The target was a Fis family transcriptional regulator from unclassified Chloroflexota.

Target sequence: MASQYGYPRSFAAARHEDTVDLTRLFEQASQGDHEAFGMLVGEHLARLDTAARLILRDPELARDAVQEATLRAWKNLRGLRDPDRLGAWLHRLTVNACLDIARKRRGRTFEVELTPFHDAPVSDPTSRVADTLYVERMLAAVDPAQRAVVVLHYYLDLTLPETAATLGIPVGTAKSRLNRALAAMRISVADENELPVPATATERFA

Starting nanobody, numbered sequentially: QVQLVESGGGLVQAEGSLRLSCLVSGDISRALEIGWYRQAPGKQREFVARINLFGVINYADSVRGRFTISKDNSKKTLYLQMGSLQPEDTAVYYCRLLNFGAYWGQGTQVTVSS

All structures and effects on binding here are a prediction model's estimates, presumably reasonable but never measured.

The first variant, R30K/G55D, was predicted to bind better than the starting nanobody and became the current lead. In CDR1, R30 had rested against target Y154, forming a salt bridge and a backbone hydrogen bond with target D157. The lysine kept the packing and salt bridge, added contact with target H153, and hydrogen-bonded to the backbones of H153 and L158 instead. Position 55 in CDR2 made no lasting contact either way, so K30 seemed the likelier contributor, though it was never tested alone.

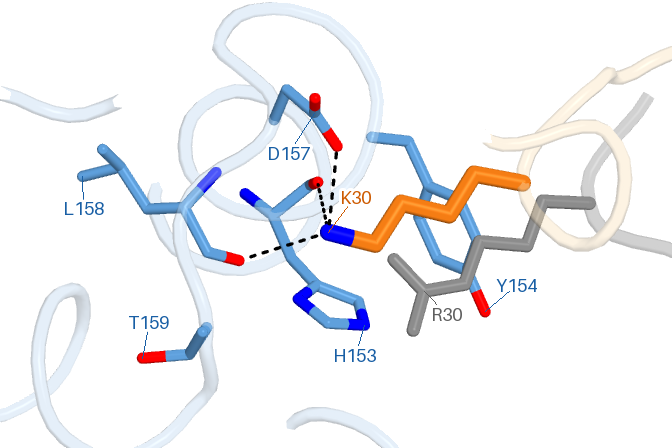
R30K beside target H153, Y154, D157 and L158, with the old side chain gray, the new one orange and target residues blue. Dashes in these pictures mark polar contacts in a single prediction; the text counts only contacts that most of the models share.

N58D/L98R was predicted to be severely damaging. In CDR3, L98 had lain against target D131 and Y134, while N58 in CDR2 only grazed target N193 and L195. The variant could not be placed reliably on the target, leaving no new contacts to interpret.

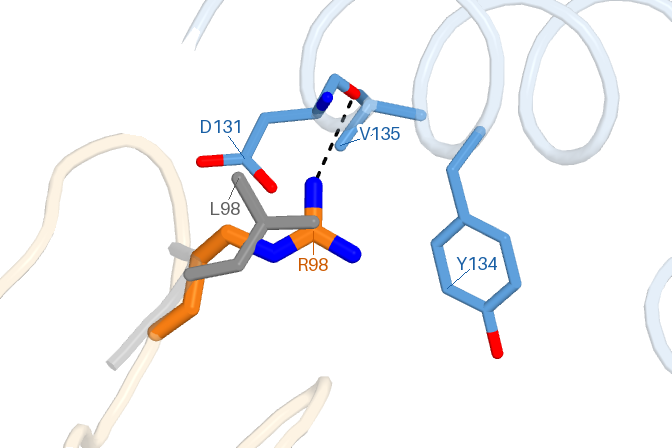
L98R with target D131, Y134 and V135.

E33Q/V56I was predicted to strengthen binding, and both mutations were carried forward. Q33 in CDR1 stayed against target Y134 and gained a hydrogen bond to target E192. I56 in CDR2 reached target N193, whereas the valine had no stable partner in the current lead. As the pose shifted, binder R50 also formed a salt bridge with E192. Removing a negative charge near that glutamate may have helped, as may the larger side chain at 56.

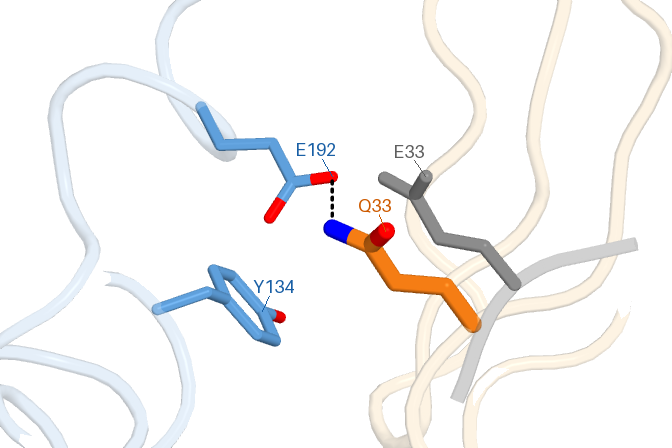
E33Q with target Y134 and E192.

N58A was predicted to be tolerated, with no real gain, and was not kept. The alanine gave up a glancing contact with target E192, and binder R50 lost its salt bridge to that residue, while binder F54 gained packing against target M138. These changes may have offset one another, or simply mattered little.

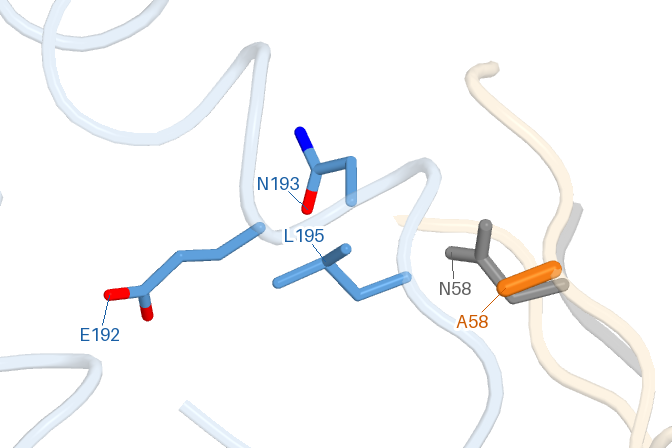
N58A with target E192, N193 and L195.

With L32Y/L98I, the nanobody was predicted to bind far worse. L32 in CDR1 had sat against target M138, and L98 against target D131 and Y134. No trustworthy pose emerged. A bulky tyrosine or a β-branched isoleucine might have fitted poorly where leucine had sat, but their effects could not be separated.

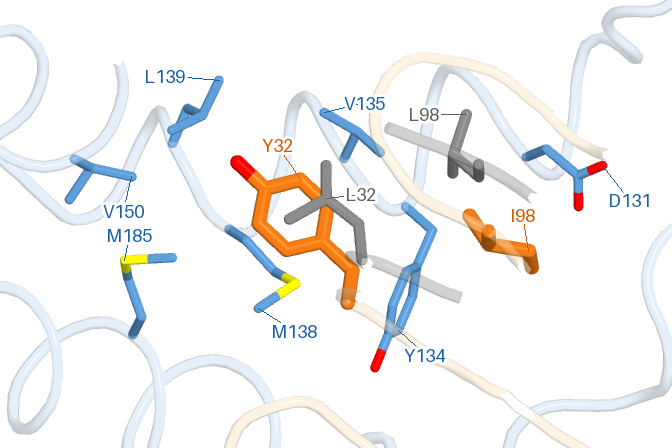
L32Y/L98I with target D131, Y134, V135 and M138.

G26K/L98R was predicted to destabilize the complex greatly. R98 still touched target D131, but formed no salt bridge with it and lost the leucine's contact with target Y134. Binder R50 also parted from target E192. Position 26 in CDR1 stayed off the interface, so suspicion fell on placing a charge where nonpolar packing had been.

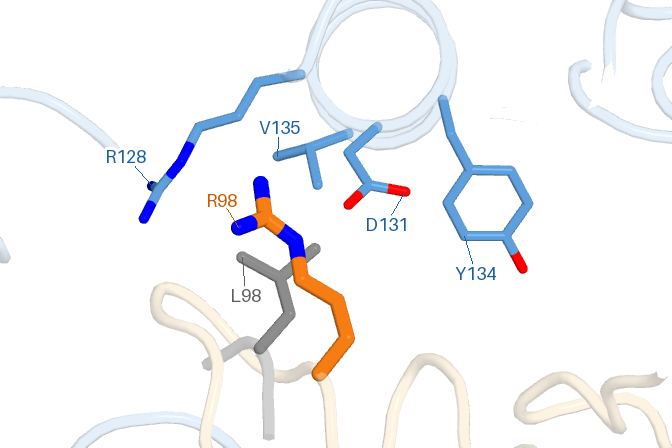
L98R with target R128, D131, Y134 and V135.

For N52L/L98M, the prediction was much weaker binding. N52 in CDR2 had hydrogen-bonded to target N193, which a leucine side chain cannot do, and methionine put a more flexible chain at binder position 98. Either could have been costly, and the modelled pose was too uncertain to tell.

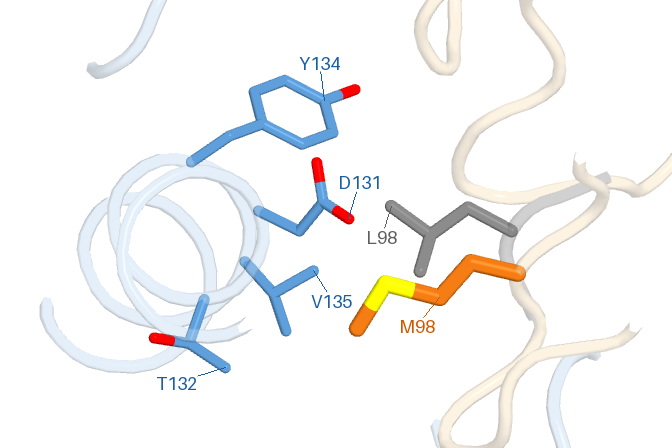
L98M with target D131, T132, Y134 and V135.

L98F was predicted to be advantageous and joined the current lead. The phenylalanine kept contact with target D131 and exchanged Y134 for V135 on the same helix. In the adjusted pose, binder L32 gained a backbone hydrogen bond to target Y134, binder K30 regained its bond to the backbone of target L158, and binder F54 settled against target M138. The larger, flat hydrophobic group probably suited this helix face and seated the other loops better.

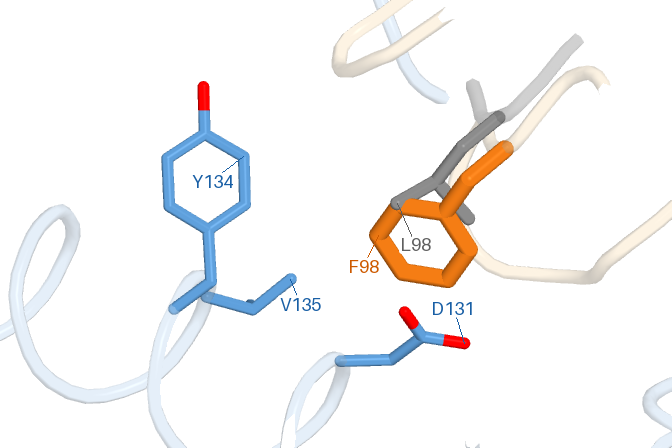
L98F with target D131, Y134 and V135.

A31G/R50K was predicted to weaken binding and was dropped. Neither position, in CDR1 and CDR2 respectively, held a persistent target contact before or after, since R50 no longer paired with target E192 in the current lead. The pose moved, but the contacts did not explain the loss.

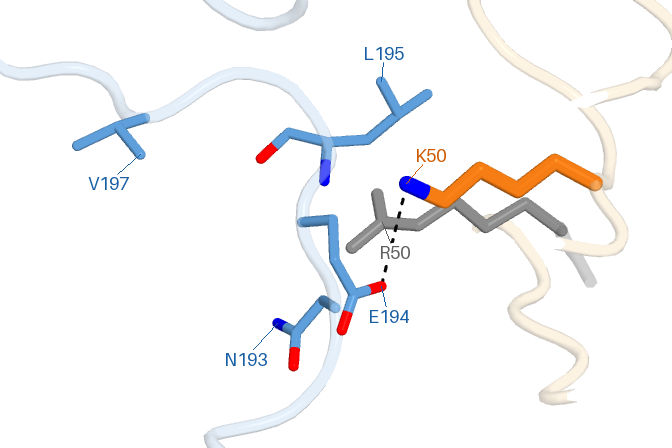
R50K with target N193, E194, L195 and V197.

G101R came out as neutral in the prediction, leaving the current lead unchanged. Although the pose shifted, neither glycine nor arginine at this CDR3 position engaged the target consistently, which probably explained why so large a change was accommodated.

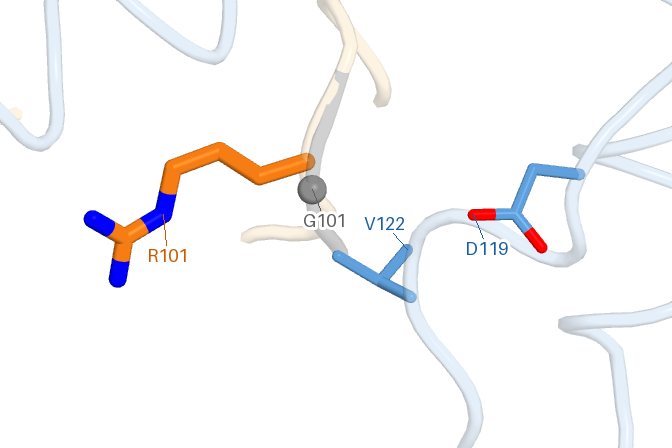
G101R with target D119 and V122.

L32H/F54W was predicted to be highly damaging. H32 lay against target Y154, abandoning the leucine's contacts with target M138 and Y134. In CDR2, F54 had nestled among target M138, L182, M185, R186 and V189; tryptophan lost M138, V189 and the backbone hydrogen bond to R186. Binder F100 picked up M138, but K30 lost its bonds to the target backbone and F98 left target D131. A more polar residue at 32, an oversized ring at 54, or both may have unseated the loops.

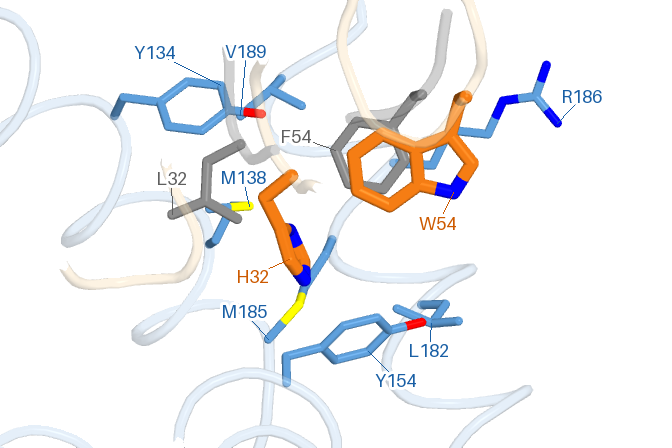
L32H/F54W with target Y134, M138, Y154, L182, M185, R186 and V189.

F98R, on its own, was predicted to weaken binding sharply. The nanobody adopted a different pose, in which R98 hydrogen-bonded to target Y154 and the packing on target D131 and V135 was gone. This isolated the cost of arginine, previously seen only alongside other mutations. Despite the nearby aspartate, the site appeared to prefer a hydrophobic partner.

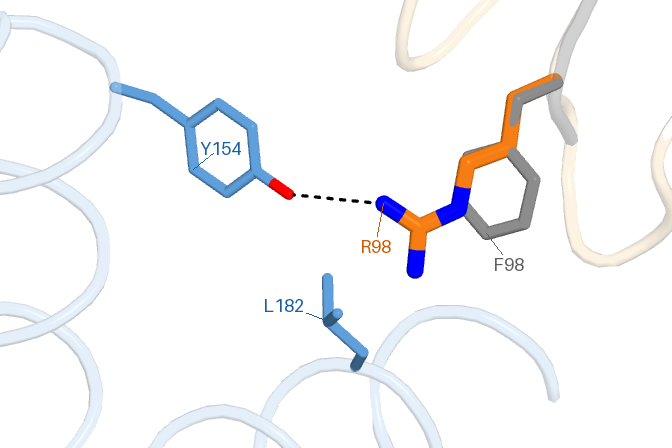
F98R with target Y154 and L182, the old binder laid onto the new pose.

The F54Y variant was predicted to bind much worse. Y54 hydrogen-bonded to the backbones of target L182 and R186, but of the phenylalanine's packing only that on R186 survived. Binder K30, L32 and N99 lost hydrogen bonds to target L158, Y134 and Y154, respectively, and new contacts from binder F100 to target L139 and V150 did not compensate. The added hydroxyl probably kept the ring from settling into this largely nonpolar patch.

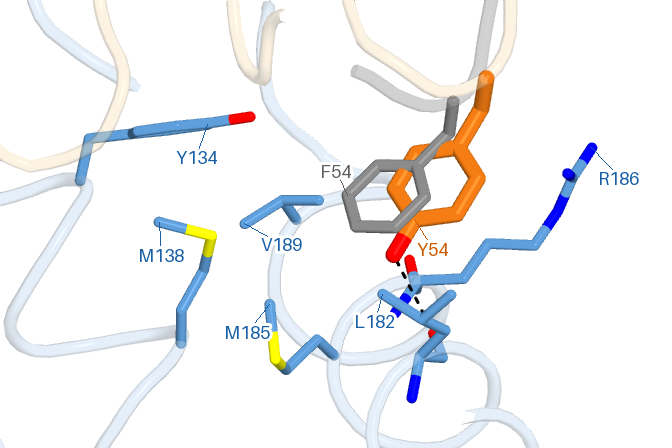
F54Y with target M138, L182, M185, R186 and V189.

A large destabilization of the complex was predicted for K30L/A31V. A leucine side chain could supply neither the lysine's salt bridge to target D157 nor its hydrogen bonds to the backbones of H153 and L158, while A31 had had no regular partner. Losing the lysine was thus the more plausible cause, but no dependable pose was obtained, and a role for the valine remained possible.

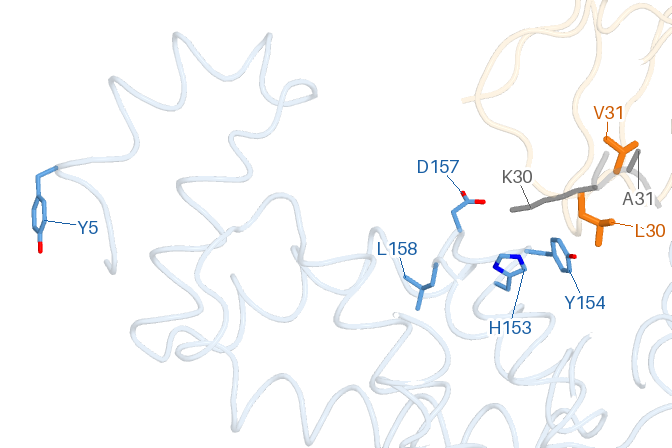
K30L/A31V with target Y5, H153, Y154, D157 and L158.

G26M/F98V was predicted to be very damaging. V98 merely brushed target V135, where phenylalanine had pressed against both D131 and V135, and binder F54 lost its backbone hydrogen bond to target R186. With position 26 again making no sustained contact, the simplest reading was that valine was too short.

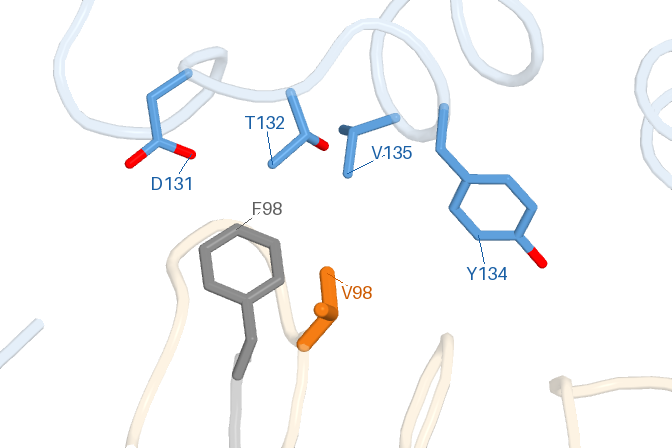
F98V with target D131, T132, Y134 and V135.

L97I was predicted to leave binding about the same and was not adopted. This CDR3 leucine had no settled contact, and isoleucine only skimmed target Y5, apparently too lightly to matter.

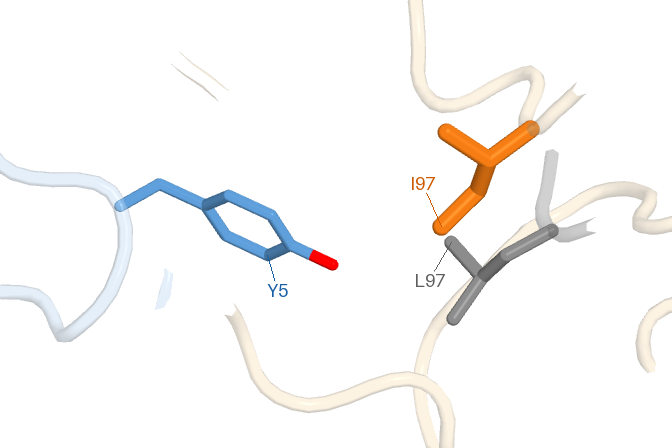
L97I with target Y5.

The best design overall carried R30K/E33Q/G55D/V56I/L98F. It was predicted to bind far better than the starting nanobody, with moderate confidence in the modelled interface.

Final sequence: QVQLVESGGGLVQAEGSLRLSCLVSGDISKALQIGWYRQAPGKQREFVARINLFDIINYADSVRGRFTISKDNSKKTLYLQMGSLQPEDTAVYYCRLFNFGAYWGQGTQVTVSS

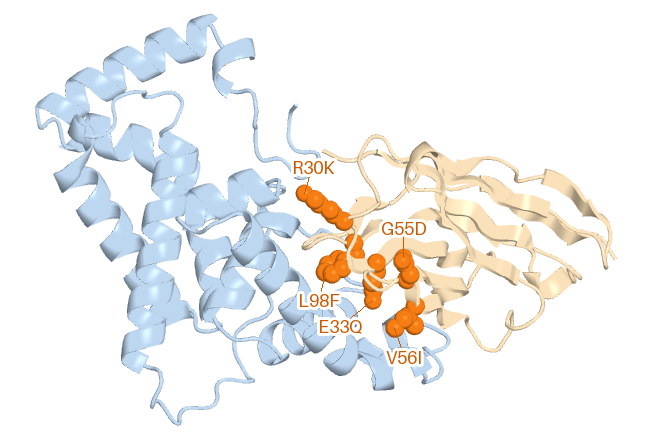
The final complex, with the target pale blue, the binder pale orange and side chains that differ from the start as orange spheres.

The predictions favored a binder that covered the target's helices with well-fitted hydrophobic side chains. The clearest preferences were phenylalanine at 54, against target M138, L182, M185, R186 and V189, and phenylalanine at 98, against target D131 and V135. Support for a lysine at 30 near target D157, a leucine at 32 on target M138, a neutral glutamine at 33 on target Y134 and an isoleucine at 56 by target R186 and N193 came only from paired mutations.

Other binder contacts were never varied: L53 and N99 with target Y154, the R96 salt bridge to target D131, and F100 against target L54, V135, Y154 and Y155. Binder positions 58, 97 and 101 each accepted a substitution without predicted benefit. The predictions argued directly against tyrosine at 54 and arginine at 98 and, less certainly, against tryptophan at 54, valine, isoleucine or methionine at 98, aromatic residues at 32, and removing the positive charge at 30.